Nanobody substitutions at the surface of YoeB

The target was a putative mRNA interferase, YoeB, from Bacteroidota. Its binding site combined a strand near the N-terminus with neighbouring helical surfaces, where hydrophobic and charged side chains lay close together.

Target sequence: MYEVVLSKEAIEDYRELKHSHNAAFTKRIDRMLHQLEDTPTQGIGQPEPLKHQRSGYWSRRIDRPNRLVYRIDDETMTVRVESLIGHYED

The starting binder was a nanobody of 122 residues: QVQLVESGGGLVQAGGSLRLSCAASGSTSTLLTMGWYRQAPGKQRELVAVITLFGSTEYADSVEGRSTISSDNAKNTVYLQLSSLKPEDTAVYYCNAGVGLRPRLRGDSNYWGQGTQVTVSS

Backbone model:
Amino acid sequence: MYEVVLSKEAIEDYRELKHSHNAAFTKRIDRMLHQLEDTPTQGIGQPEPLKHQRSGYWSRRIDRPNRLVYRIDDETMTVRVESLIGHYED
Amino acid sequence: QVQLVESGGGLVQAGGSLRLSCAASGSTSTLLTMGWYRQAPGKQRELVAVITLFGSTEYADSVEGRSTISSDNAKNTVYLQLSSLKPEDTAVYYCNAGVGLRPRLRGDSNYWGQGTQVTVSS
Repeated sequence: MYEVVLSKEAIEDYRELKHSHNAAFTKRIDRMLHQLEDTPTQGIGQPEPLKHQRSGYWSRRIDRPNRLVYRIDDETMTVRVESLIGHYED
Repeated sequence: QVQLVESGGGLVQAGGSLRLSCAASGSTSTLLTMGWYRQAPGKQRELVAVITLFGSTEYADSVEGRSTISSDNAKNTVYLQLSSLKPEDTAVYYCNAGVGLRPRLRGDSNYWGQGTQVTVSS
């Protein structure tokens, strides 16, 4: 089982999304975060590995403009969530 | 580094109430969980209550219905309200804070306070 930790940016993102969205939206994010403890590469939000400049990172879709971006460290059994806001067409 | 300071312990008669406080200072911006554990003489440290960044709470069976954990995020402080106290609630109460999503009895990324004594007389 992985220890899931959030960066300062990810915590600020979570608070912003919780403030600007309803409880069902927040519950979906909570569920995604808890799934990372057991199955960091499988679950809701279509988990996929990122390519090129972001190689080594993973992404799950929260909604159209927002992605859960995280890195899996199997040596320490840790998932580091780096951000939740962003990933719309830029 | 995170520092945790407990307060509010003391001697109370059975049936009484107490409110414990734990103030966190230092590098607190990545903390996800805060909570309370207790250890009676000759026993292992056990979970009492925990609250998460998500606002969810979890209580040990032994205090469920008699305790309430809450937080004041502006002050980086968590509170444990204990009521209907019994002599078996006598223990040192420790504040705990961690960076992980789940409450834990043990872990390298946890911070502990010094403890505050709660003594419940019959």

Numbering ran sequentially along each chain, with no antibody scheme. All structures and outcomes here were computed predictions, and real binding may differ. In each round, a script made substitutions in the best design so far, called the template.

In round 1, the binder edited by V99->L in CDR3 was predicted to bind about as strongly as the template. Valine had rested against target V5, whereas leucine only grazed V4, V5 and L6 on that strand. Contacts appeared elsewhere, from binder L53 to target R15 and from binder L101 to target H34, but brought no clear benefit. The starting design remained the template.

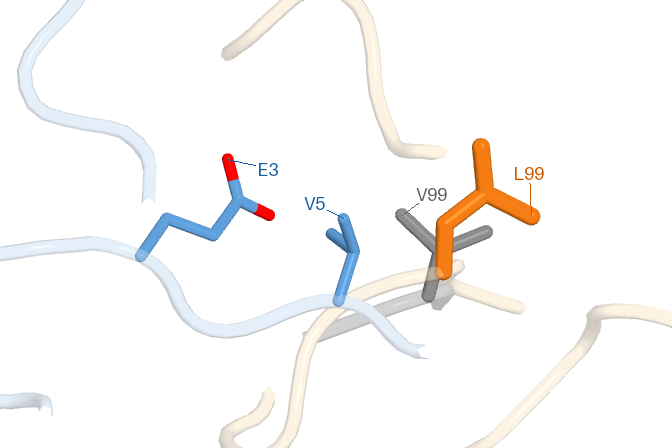
V99->L is shown with the old side chain in gray, the new one in orange, and target E3 and V5 in blue. Here and below, any dashes link polar atoms that lie close in one sampled model; the text goes by what most predictions agree on, which may be fewer bonds.

In round 2, with L101->I present in CDR3, the binder's hold was predicted to tighten. Both residues made a backbone-to-backbone hydrogen bond with target V4 and packed against V4 and L33, but isoleucine also lay against target H34 and E37. Since the two are isomers, the gain probably came from shape, with branching nearer the backbone suiting the space between strand and helix. This design became the template.

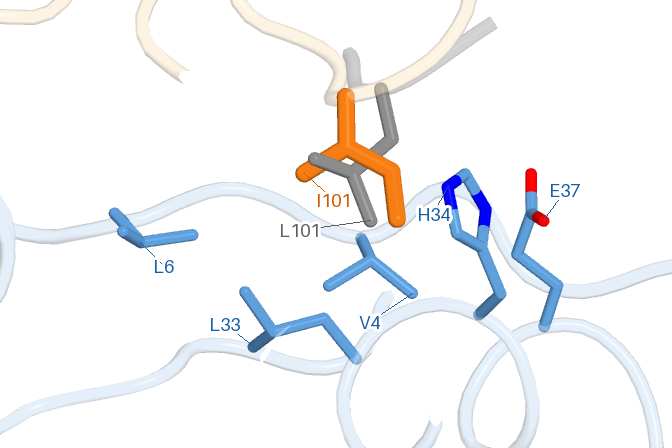
L101->I is shown with target V4, L6, L33, H34 and E37.

Round 3 combined T30->M in CDR1 with I101->D, and the pair lowered predicted affinity sharply. Binder T30 had only brushed target L6, S7, K8 and I11, while I101 had bridged strand and helix. The variant could not be placed reliably, so its contacts were unknown. An aspartate beside hydrophobic V4 and L33 and acidic E37 of the target was a plausible cause, although methionine could have contributed. Neither substitution was kept.

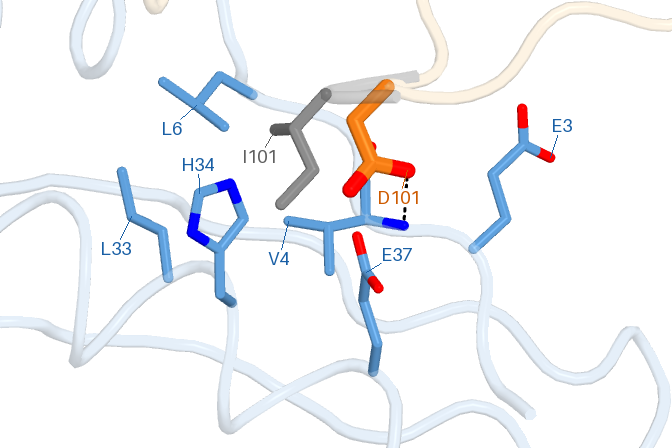
I101->D is shown with target E3, V4, L6, L33, H34 and E37.

Carrying L53->F in CDR2 together with V99->L, the round 4 binder was predicted to bind better than the template. L53 had touched target I11 and R15; phenylalanine instead met L6 and Y14, reasonable partners for an aromatic ring. Binder L99 again only skimmed the strand. Binder T30 gained target I11, while binder F54 and I101 lost target Y14 and H34, respectively. The earlier neutral result for V99->L pointed to F53 as the likelier source of the gain, though on a different template. Both substitutions were carried forward.

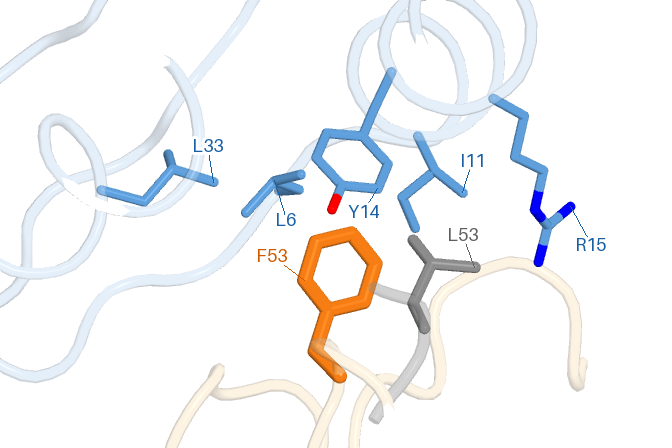
L53->F is shown with target L6, I11, Y14, R15 and L33.

Following F54->N in CDR2 and R106->Y in CDR3 in round 5, the target was expected to be bound better than by the template. Binder F54 had covered target D30, L33 and H34. Asparagine instead formed a hydrogen bond to D30 and a backbone hydrogen bond to target K18. Binder F53 left target L6 for D30 and L33, and binder I101 regained target H34. A smaller residue at 54 may have eased crowding. Position 106 made no lasting contact in either form, but an indirect contribution could not be excluded. Both substitutions entered the template.

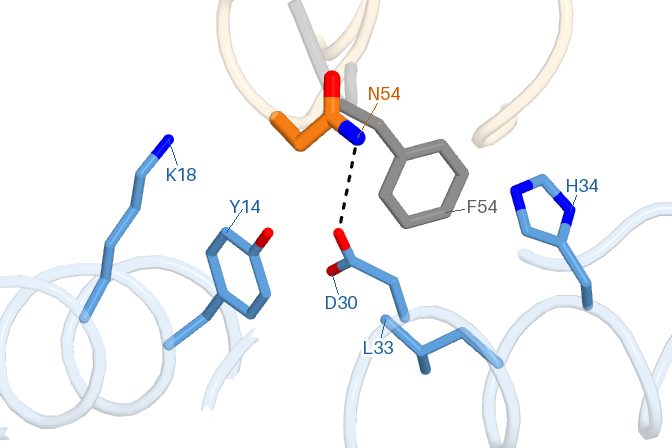
F54->N is shown with target Y14, K18, D30, L33 and H34.

When edited by I101->L and R102->Q in round 6, the binder was predicted to bind far less strongly. Leucine kept the backbone bond to target V4 but lost H34 and E37. Next along CDR3, glutamine replaced the salt bridge to target E37 with a hydrogen bond. CDR2 also shifted, and binder N54 lost its bond to target D30. Poorer packing and the missing charge pair probably added up, and the template was retained.

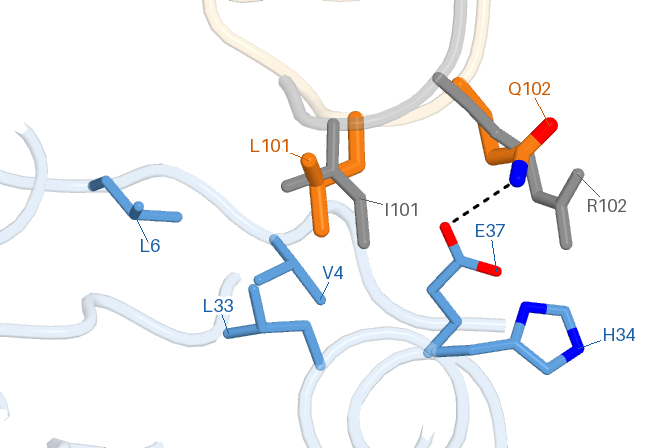
I101->L and R102->Q are shown with target V4, L6, L33, H34 and E37.

With N54->G and R102->Y present in round 7, the modelled hold loosened greatly, and no dependable binding arrangement emerged. Glycine had no side chain to offer target D30, and tyrosine could not reproduce arginine's salt bridge with target E37. Either loss might have mattered, and both substitutions were dropped.

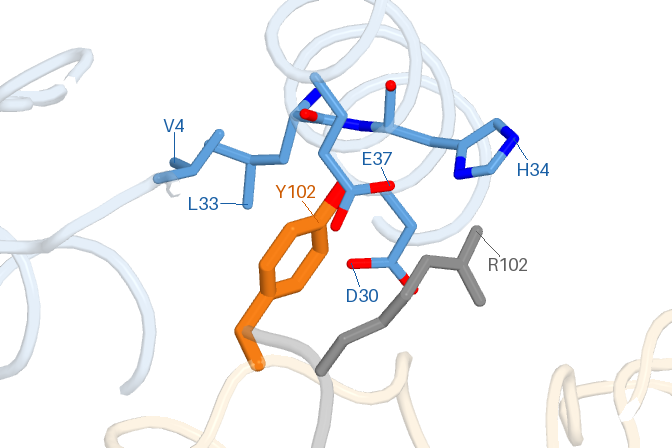
R102->Y is shown with target V4, D30, L33, H34 and E37.

In round 8, the effect of F53->L and N54->F was a large fall in predicted affinity. Binder F53 had contacted target Y14, D30 and L33, of which leucine kept only Y14. The new F54 covered those same residues but gave up asparagine's hydrogen bonds to target K18 and D30. Moving the ring one position along apparently did not preserve its value, even on the same surface. The template stood.

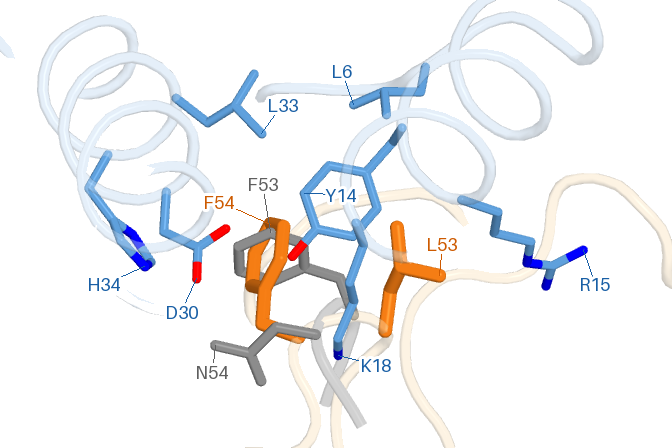
F53->L and N54->F are shown with target L6, Y14, R15, K18, D30, L33 and H34.

Carrying N54->F and I101->L, the round 9 binder was predicted to bind worse than the template. F54 traded the hydrogen bonds for packing against target D30, L33 and H34, while binder F53 moved from D30 and L33 to target L6. Binder L101 lost target H34. Both substitutions restored starting residues, and the leucine alone could have explained a decline, given round 2. Neither was kept.

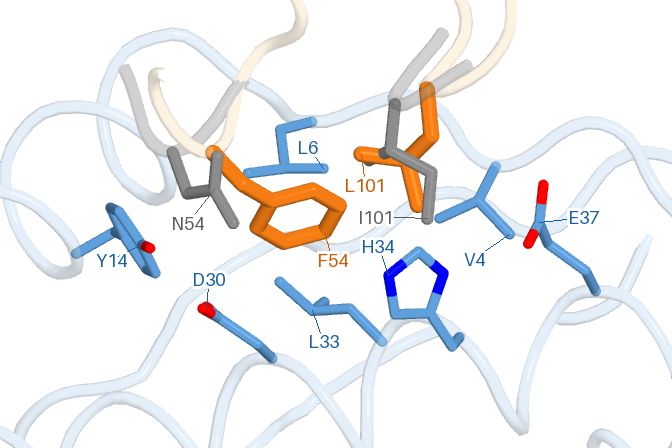
N54->F and I101->L are shown with target V4, L6, Y14, D30, L33, H34 and E37.

Following F53->I and R102->S in round 10, computed binding was far worse than for the template. These substitutions removed the ring that lay against target Y14, D30 and L33, and the charge that paired with target E37. Weakening both loops at once was a likely explanation, but the variant's position was too uncertain to reveal new contacts. It was discarded.

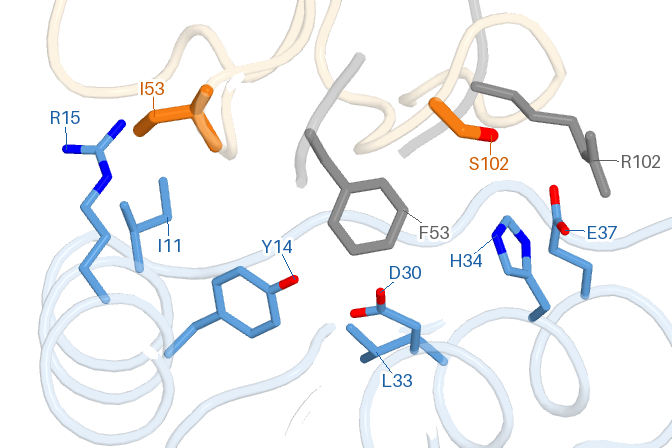
F53->I and R102->S, laid onto the template's pose, are shown with target I11, Y14, R15, D30, L33, H34 and E37.

Edited by I101->L and S109->D in round 11, the binder was predicted to bind much less strongly. S109 in CDR3 had hydrogen-bonded to target E3, and aspartate put a negative charge beside that glutamate. Leucine again lost target H34 and E37, and binder F53 moved off target D30 and L33. Repulsion plausibly compounded the poorer fit at 101, so the template stayed.

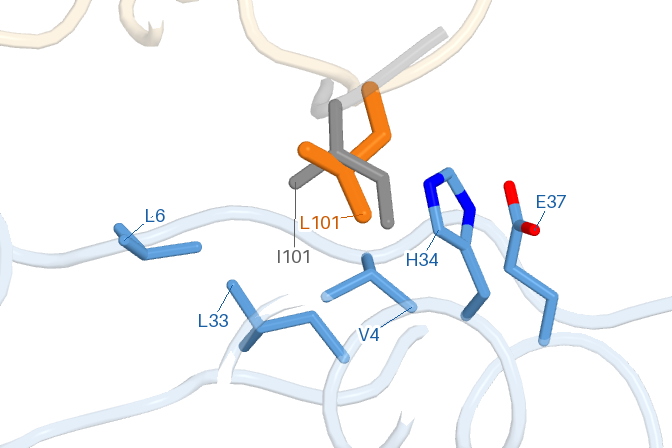
I101->L is shown with target V4, L6, L33, H34 and E37.

With G107->S present in CDR3 in round 12, the predicted hold remained about the same. Glycine had made no persistent contact, and serine gained a hydrogen bond to target E3. However, binder R104 lost its salt bridge to that same glutamate, suggesting that one interaction had simply replaced another. The substitution was not adopted.

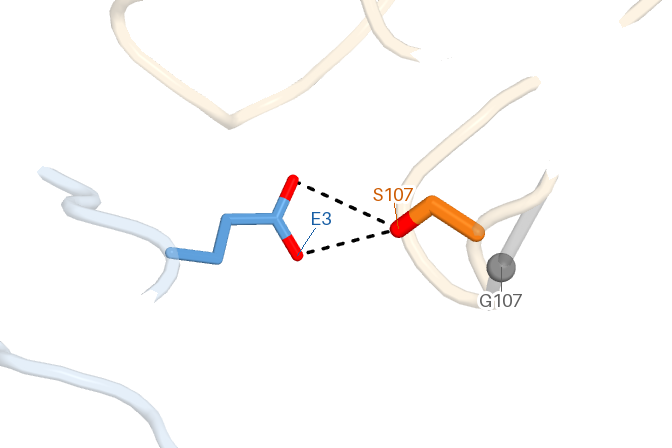
G107->S is shown with target E3.

Round 13 made N54->W alone, which lowered predicted affinity greatly. Tryptophan kept the backbone bond to target K18 and leaned on Y14, but lost the bond to D30. Binder F53 shifted from target D30 and L33 to L6 and I11. The bulky indole may have been hard to accommodate beside F53, and the template was unchanged.

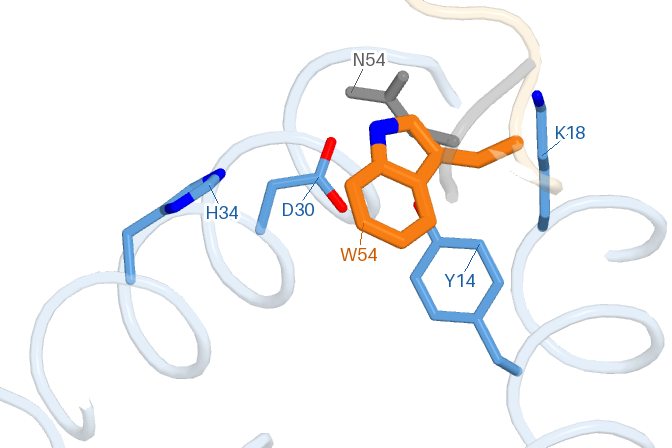
N54->W is shown with target Y14, K18, D30 and H34.

Carrying F53->V and I101->D, the round 14 binder was predicted to bind far worse than the template, with no trustworthy placement on the target. Valine was probably too short to replace the ring against target Y14, D30 and L33, and aspartate again introduced charge where isoleucine had met target V4 and L33. Their effects could not be separated, and neither was retained.

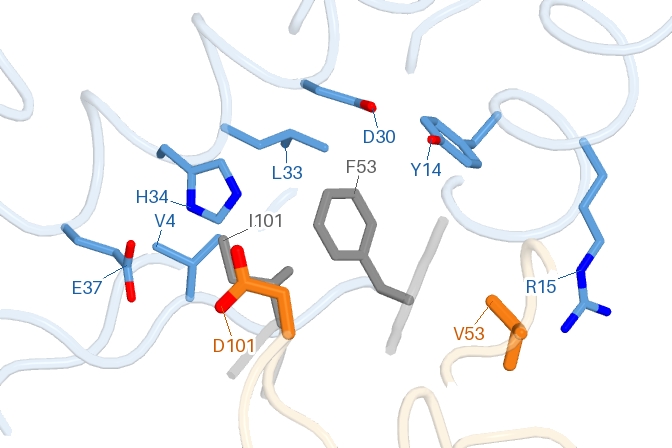
F53->V and I101->D, laid onto the template's pose, are shown with target V4, Y14, R15, D30, L33, H34 and E37.

Following N54->L and S56->P in CDR2 in round 15, the target was predicted to be bound better than by the template. Leucine exchanged the hydrogen bonds to target K18 and D30 for packing against Y14, L33 and H34. Binder F53 gained target I11 and lost D30 and L33, so neither those lost contacts nor the hydrogen bonds appeared essential. Position 56 had no stable contact before or after, though proline might have stiffened the loop. The gain belonged to the pair, and both entered the template.

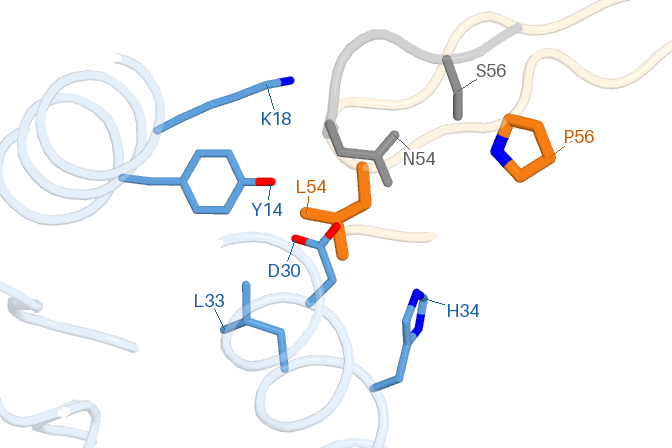
N54->L and S56->P are shown with target Y14, K18, D30, L33 and H34.

When edited by T30->F and I101->M in round 16, the binder was predicted to bind far less strongly. Binder T30 had rested against target K8 and I11, and I101 against target V4, L33, H34 and E37. The variant had no reliable modelled position, so contacts could not explain the loss, although both new side chains were longer and might have fitted poorly. Neither was kept.

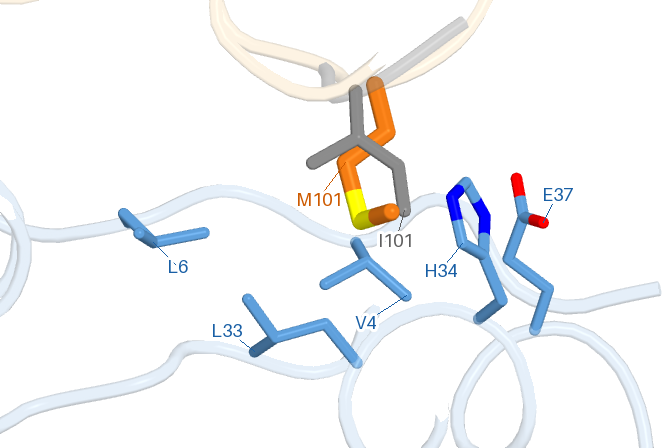
I101->M is shown with target V4, L6, L33, H34 and E37.

The best design overall came from round 15. Relative to the start, it carried L53->F, F54->L, S56->P, V99->L, L101->I and R106->Y. Its predicted binding was far better, and its interface was modelled with confidence.

Final sequence: QVQLVESGGGLVQAGGSLRLSCAASGSTSTLLTMGWYRQAPGKQRELVAVITFLGPTEYADSVEGRSTISSDNAKNTVYLQLSSLKPEDTAVYYCNAGLGIRPRLYGDSNYWGQGTQVTVSS

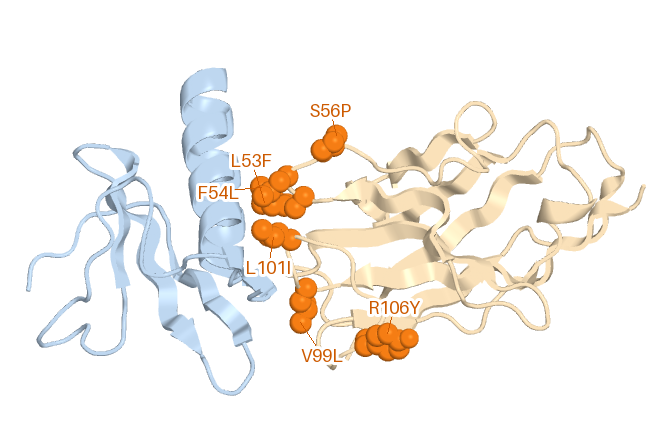
The whole final complex is shown with the target in pale blue, the binder in pale orange, and side chains differing from the start as orange spheres.

Taken together, the predictions favored a closely fitted hydrophobic centre with complementary charges beside it. In CDR3, they favored isoleucine at 101, bonded through its backbone to target V4 and packed against V4, L33, H34 and E37. The target's acidic residues were met by arginine at 102 for E37, and by arginine at 104 and serine at 109 for E3, although none of these was substituted alone. In CDR2, they favored phenylalanine at 53 against target L6, I11 and Y14, and a medium-sized residue at 54, best of all leucine accompanied by P56. Binder T30 and L32 completed the interface around target L6, K8 and I11.

The clearest things to avoid were tryptophan at binder position 54 and a return to leucine at 101. On the weaker evidence of paired substitutions, the predictions also disfavored aspartate at 101 or 109, methionine at 101, loss of arginine at 102, smaller aliphatic residues at 53, glycine or phenylalanine at 54, and large residues at 30.